# Substitutions in a nanobody against a TetR-like protein

The target is a TetR-like C-terminal domain-containing protein from Actinomycetes: MADRIGYDGLTMSRVADVLGVRTPSLYKHVSSLEDLGSRLATLTLLQLDTEVGRAVQGRADRDALLAASWAMREYVASHPGRYSATLRVGLGGRGTAEQAAAAGLLRTFGAILRGYDLSPTATVHALRMLRSAIHGFCSLAAAGSFRLGGDVDEDFTWMLDFIDAGLRNDAPPRSGPASS

The starting binder is a nanobody: QVQLVETGGGLVQAGGSLRLSCAASGRTSSIKVMAWFRQAPGTEREFVALIVRRGVTIYADSVKGRFVISRDNDKNMAYLQMNSLKSEDTAIYYCGAATSLEAVIFLRPEDFDYWGQGTQVTVSS

A model of the two together, with the target as the first chain:
Amino acid sequence: MADRIGYDGLTMSRVADVLGVRTPSLYKHVSSLEDLGSRLATLTLLQLDTEVGRAVQGRADRDALLAASWAMREYVASHPGRYSATLRVGLGGRGTAEQAAAAGLLRTFGAILRGYDLSPTATVHALRMLRSAIHGFCSLAAAGSFRLGGDVDEDFTWMLDFIDAGLRNDAPPRSGPASS
Amino acid sequence: QVQLVETGGGLVQAGGSLRLSCAASGRTSSIKVMAWFRQAPGTEREFVALIVRRGVTIYADSVKGRFVISRDNDKNMAYLQMNSLKSEDTAIYYCGAATSLEAVIFLRPEDFDYWGQGTQVTVSS
Repeated sequence: MADRIGYDGLTMSRVADVLGVRTPSLYKHVSSLEDLGSRLATLTLLQLDTEVGRAVQGRADRDALLAASWAMREYVASHPGRYSATLRVGLGGRGTAEQAAAAGLLRTFGAILRGYDLSPTATVHALRMLRSAIHGFCSLAAAGSFRLGGDVDEDFTWMLDFIDAGLRNDAPPRSGPASS
Repeated sequence: QVQLVETGGGLVQAGGSLRLSCAASGRTSSIKVMAWFRQAPGTEREFVALIVRRGVTIYADSVKGRFVISRDNDKNMAYLQMNSLKSEDTAIYYCGAATSLEAVIFLRPEDFDYWGQGTQVTVSS
């Protein structure tokens, strides 16, 4: 029996097809497509937070950044359908459960960035940059847009090393514990 | 193997309050989601509320603002505080547990792996 409700590689439109195959009365359990989208986003954010948290266990600084980013990339590659639910236009953290799950993942990445000793403002910039870079890379790779050859895995690591180097240069000057 | 035991059911007048408890025992570290469902005579078992291990909650629209689910992970307990009870809330309340976070998607009984025996809640008018 499929304990999972057809998450293998599903887009939003394919989720409806798999749901129809499992039970014709699935709409009794989901009040709307927006509601379903929010529940899929909640699941995705909880699972991402779990996978990223596991990957960074015992790691710091560059090692934590790379492990977290690779875990996110691997999750997105394995679950593009449910990942798409987190990208809904106009969502902005809709629904209490979805907002709570998103906040949890954000805190996990915030903890990873603590080793860079960034100001609170720079931390927000870094979180947005990191999400944008990972999302953009994964989306372009999935679309087959990297046509120059080479090793896409090496390209991903190169991008992360560029980000790591940039974050180390943006750290405030060390003057004592209060500067962090 | 997980066992679930509900307590706290009973008779209460409309507008009153009741607190249900669900104790989990056995291999409780595998539990990702705990939930309350209810079943009135002649109806299907319907979702009431759930809570994941990390504290994220989901409520049925019919109980939002009146019911509060909580959990104590150290004691392996889930609680349902039911306020402003209505006669429509009369049902057998079941505690359910799932080992997969996917249970948050459809909020349906088939996605929960373990069940208690249920506790009767009766709301008199």

The site is mostly helical. The binder's CDR2 loop rests against target Leu46, Asp49, Ala97, Ala100 and Ala101, while CDR3 covers a leucine-rich surface that also carries target His29, Arg39 and Arg82. Numbering is sequential along each chain and follows no antibody scheme. All structures and binding outcomes here are computer predictions, with nothing measured.

## T57A

What does T57A do in CDR2?

Predicted binding is essentially unchanged. Threonine and alanine both only graze target Ala97, so the hydroxyl seems to contribute little. The starting design remains the current lead.

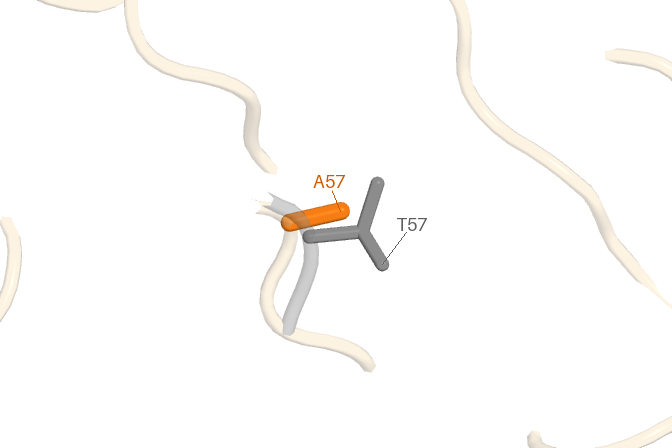
T57A is shown with the old side chain gray and the new one orange; target residues, blue in other close-ups, are too distant to appear. Dashes in these pictures mark polar contacts in a single prediction; the text follows the consensus of the predictions, so the two can differ.

## I58V

How does the neighboring substitution I58V fare?

It is expected to hurt and is dropped. Binder Ile58 rests against target Ala97, which the shorter valine hardly reaches. The extra carbon probably helps close the gap to this small residue.

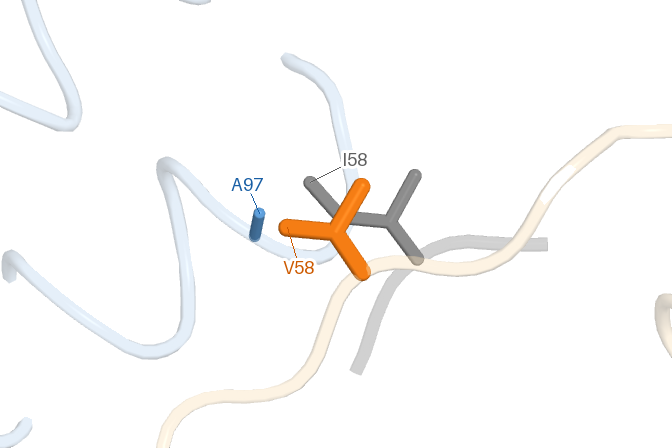
I58V is shown beside target Ala97.

## L107S

Does L107S in CDR3 make a difference?

It is computed to be about neutral and is not kept. Serine gives up most of leucine's contact with target Arg39, and binder Ile105 also stops packing against that arginine. Nonpolar contact with Arg39 therefore appears dispensable.

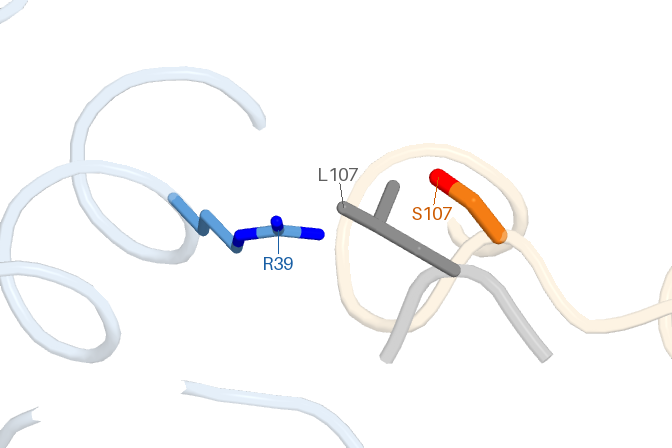
L107S is shown beside target Arg39.

## R108P

What follows from R108P?

Predicted binding is weaker, so arginine stays. Binder Arg108 lies against target His29, whereas proline only brushes it, and binder Ile105 loses its packing with target Arg39. Proline may cover the histidine poorly or constrain the loop.

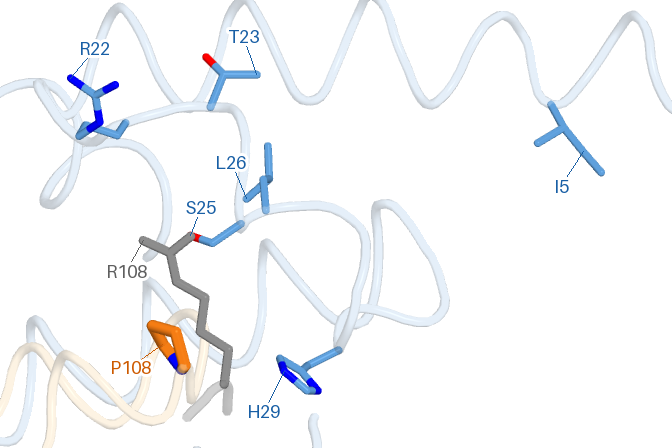
R108P is shown with target residues including Leu26 and His29.

## E102P and L107K

What happens when E102P is paired with L107K?

The pair is predicted to diminish binding sharply and is discarded. In the current lead, Glu102 touches target Leu43 and forms a salt bridge with Arg82, while binder Leu107 meets target Arg39. The altered nanobody cannot be placed reliably, so its contacts are unknown. A lost salt bridge, backbone strain and repulsion between lysine and Arg39 are all possible causes.

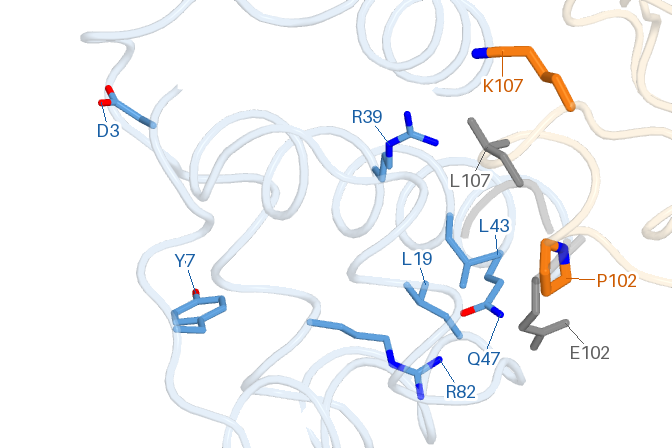
E102P and L107K are shown with target residues including Arg39, Leu43 and Arg82.

## I105L and L107Q

How do I105L and L107Q perform together?

They are predicted to boost binding, and this design becomes the current lead. Binder Leu105 keeps isoleucine's backbone hydrogen bond to target Arg39 and its packing against Arg39, Leu40 and Leu43. Binder Gln107 replaces nonpolar contact with a hydrogen bond to Arg39, a natural partner for its amide oxygen.

Elsewhere, binder Val104 gains contact with target Leu46, while the salt bridge from binder Glu102 to target Arg82 is absent in this model. The new hydrogen bond or a better nonpolar fit could explain the gain, but neither substitution can be credited alone.

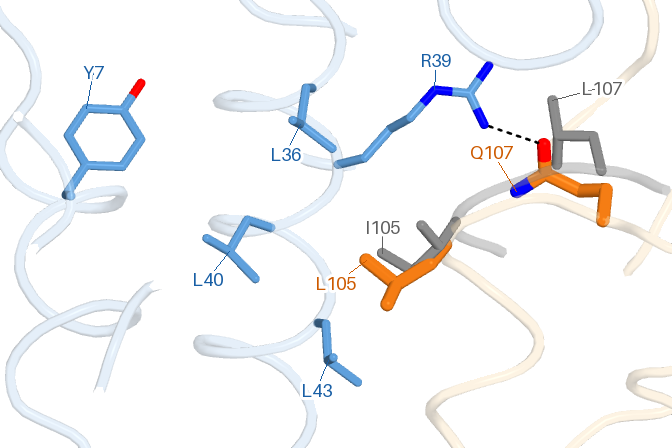
I105L and L107Q are shown with target residues including Arg39, Leu40 and Leu43.

## R108I

What does R108I do on this background?

Predicted binding is stronger, and the substitution joins I105L and L107Q in the current lead. Isoleucine lies against target His29 as arginine does, while binder Phe106 loses contact with target Leu19. A compact nonpolar group may suit the histidine ring, though the contacts alone do not explain the gain.

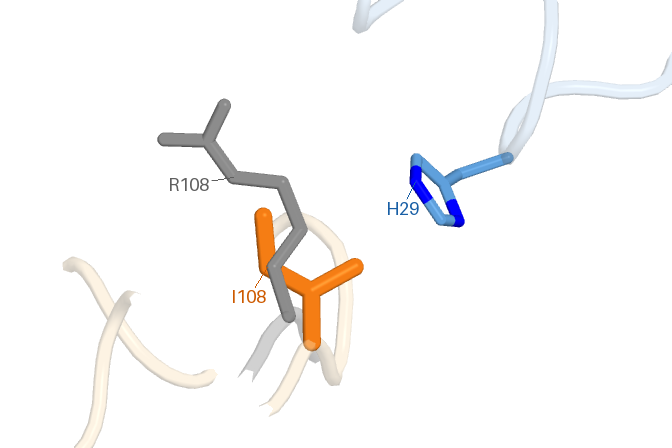
R108I is shown beside target His29.

## Q107N and I108L

Do the conservative substitutions Q107N and I108L matter?

Together they are computed to be unfavorable and are not adopted. Binder Asn107 still hydrogen-bonds to target Arg39, binder Leu108 still meets target His29, and binder Phe106 regains target Leu19. These contacts offer no clear cause, although side-chain reach or branching may matter.

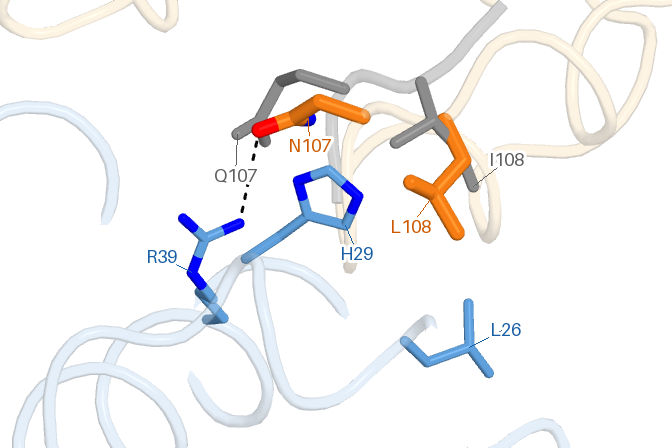
Q107N and I108L are shown with target Leu26, His29 and Arg39.

## L105W

What is the effect of L105W?

It is expected to hurt greatly, so leucine stays. Tryptophan retains leucine's contacts and also reaches target Leu19 and Leu36, but binder Glu102 comes away from target Leu43. The bulky ring may disturb how the loop sits. Touching more residues need not mean a better fit.

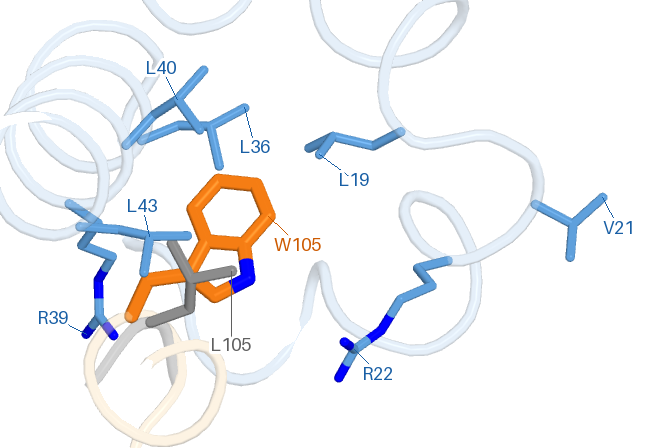
L105W is shown with target residues including Leu19, Leu36, Arg39 and Leu43.

## V52L and L105K

How does a design with V52L and L105K fare?

Predicted binding is far weaker, and the design is set aside. In the current lead, Val52 contacts target Leu46, and Leu105 sits against target Leu40 and Leu43. No dependable arrangement emerges for the variant. Burying lysine's charge among leucines is plausibly costly, but crowding at binder position 52 could contribute.

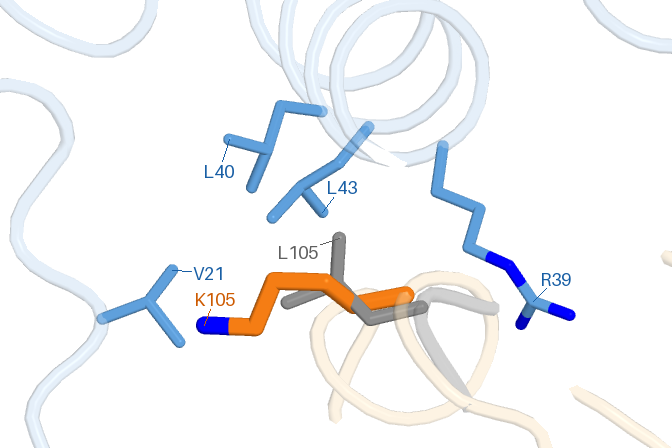
L105K is shown with target Val21, Arg39, Leu40 and Leu43.

## L101K

What comes of L101K on its own?

It is computed to be highly unfavorable and is dropped. Binder Leu101 rests against target Leu46 and Gln47. Lysine keeps the Leu46 contact and hydrogen-bonds to target Thr50, but loses Gln47. Binder Phe106 gains target Arg22, while binder Arg54 loses the hydrogen bond it makes to target Thr108 in the current lead. The new bond probably cannot repay the cost of placing a charge against a nonpolar surface.

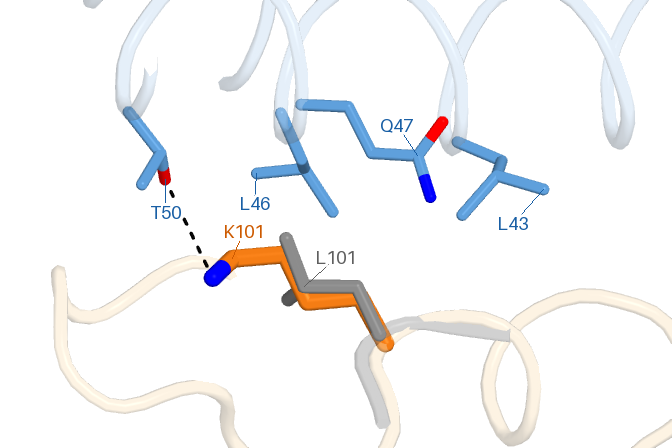
L101K is shown with target Leu43, Leu46, Gln47 and Thr50.

## T57F and L105W

What if T57F accompanies L105W?

This pair is predicted to diminish binding severely and is rejected. The model gives no trustworthy placement to compare with binder Thr57 near target Ala97, or binder Leu105 among the target leucines. Since L105W alone brings a large predicted loss, the role of Phe57 is unclear.

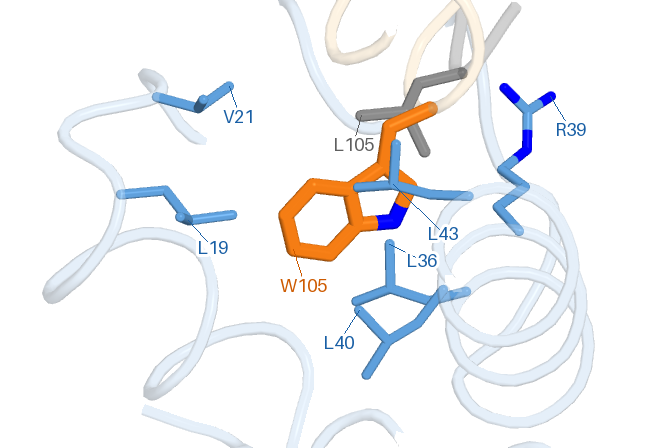
L105W is shown with target residues including Leu36, Arg39, Leu40 and Leu43.

## L105A and F106Y

Where do L105A and F106Y take the design?

Predicted binding is weaker, and neither is kept. Binder Ala105 preserves the backbone bond to target Arg39 but loses leucine's packing. Binder Phe106 contacts target Val21, Leu26 and Val30, whereas tyrosine meets Arg22 and Val30.

Binder Glu102 and Val104 leave target Leu43, and binder Arg54 loses target Thr108. New polar links, from binder Glu44 to target Lys28 and binder Glu102 to target Gln47, apparently fail to offset these losses.

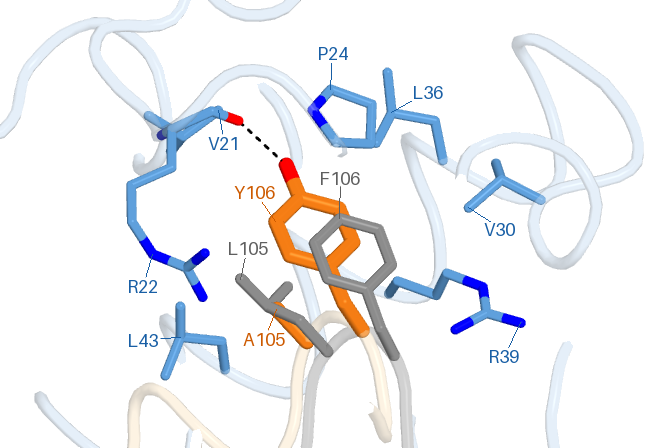
L105A and F106Y are shown with target residues including Arg22, Val30 and Arg39.

## I58L and E102R

What results from I58L with E102R?

The combination is expected to hurt badly and is discarded. Binder Leu58 maintains contact with target Ala97. Binder Arg102, however, only skims target Leu19 and Leu43, whereas Glu102 in the current lead packs against Leu43 and again forms the salt bridge with target Arg82. Charge reversal is the likelier cause, though it is not tested alone.

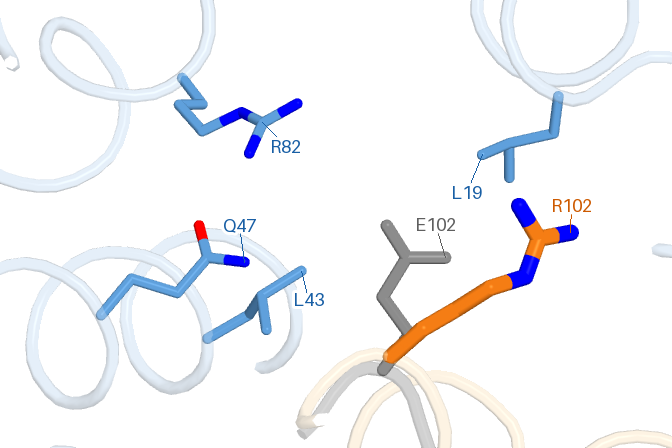
E102R is shown with target Leu19, Leu43, Gln47 and Arg82.

## R54Y and L105F

How do the aromatic substitutions R54Y and L105F fare?

They are computed to be unfavorable, leaving the current lead in place. Binder Tyr54 finds no stable partner, giving up arginine's salt bridge to target Asp49 and hydrogen bond to Thr108, although binder Arg53 takes over the bridge.

Binder Phe105 reaches target Leu19, Leu26 and Leu36 but leaves Leu43. Binder Val56, Glu102 and Gln107 also lose their respective links to target Ala97, Leu43 and Arg39. Either lost polar bonds or a displaced loop could be responsible.

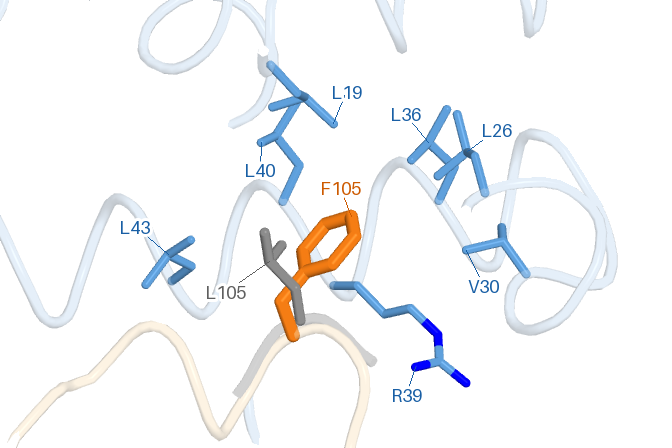
L105F is shown with target residues including Leu19, Leu26, Leu36 and Arg39.

## V56I and E102L

What do V56I and E102L do together?

They are predicted to diminish binding and are not retained. Binder Ile56 keeps target Leu46 and Ala100 but loses valine's contacts with Ala97 and Ala101. Binder Leu102 still meets target Leu43 but cannot form a salt bridge with Arg82. Poorer fit, lost charge pairing or both may be at work.

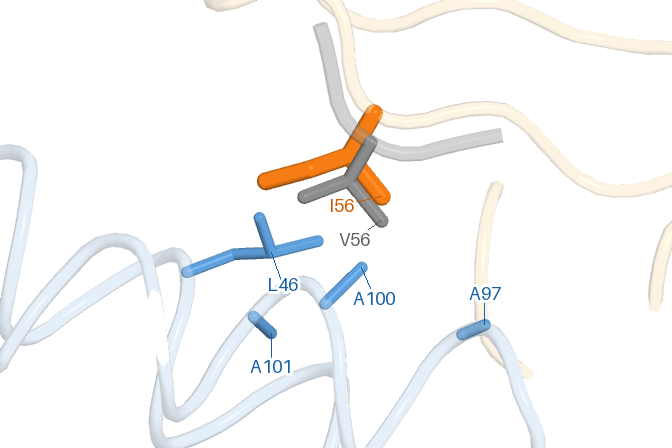
V56I is shown with target Leu46, Ala97, Ala100 and Ala101.

## T57V

Does T57V change anything?

Predicted binding stays about the same, and threonine is kept. Valine, like threonine, scarcely reaches target Ala97. Together with T57A, this suggests that the position is peripheral and accepts various small side chains.

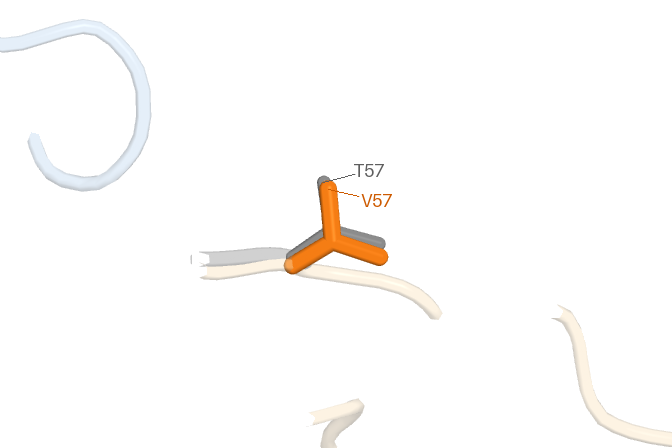
T57V is shown with no target residue near enough to draw.

## What the predictions favor

The best design carries I105L, L107Q and R108I, and its predicted binding is far stronger than that of the starting nanobody: QVQLVETGGGLVQAGGSLRLSCAASGRTSSIKVMAWFRQAPGTEREFVALIVRRGVTIYADSVKGRFVISRDNDKNMAYLQMNSLKSEDTAIYYCGAATSLEAVLFQIPEDFDYWGQGTQVTVSS

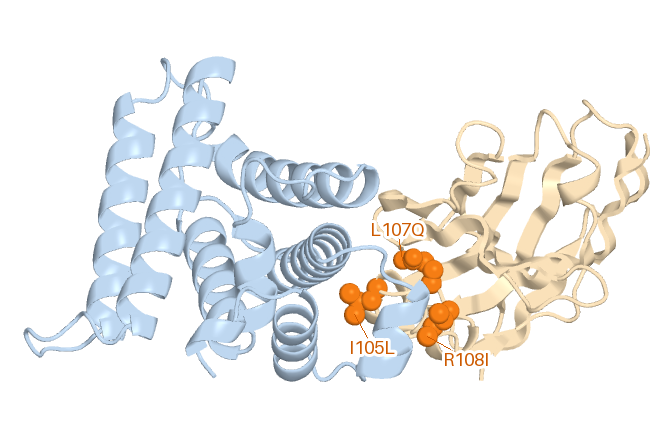
The final complex has the target in pale blue and the binder in pale orange, with the substituted side chains as orange spheres.

In CDR3, the predictions favor a nonpolar face. Binder Leu101, Val104 and Leu105 cover the target's Leu40, Leu43 and Leu46 patch, binder Phe106 meets target Val21, Leu26 and Val30, and binder Ile108 lies against target His29. The target's arginines take polar partners, with binder Glu102 at Arg82 and Gln107 at Arg39, although the predicted benefit of glutamine is seen only alongside I105L.

In CDR2, the favored design keeps Val52, Val56 and Ile58 against target Leu46 and the nearby alanines, and binder Arg54 paired with target Asp49 and Thr108. Small substitutions at binder position 57 matter little.

Single substitutions in the binder argue against lysine at 101, tryptophan at 105, proline at 108 and shortening Ile58. With less certainty, paired substitutions argue against removing the acid at 102 or making 105 tiny, charged or aromatic. Overall, the predictions favor medium-sized nonpolar side chains on the target's leucines, with complementary polar groups around them.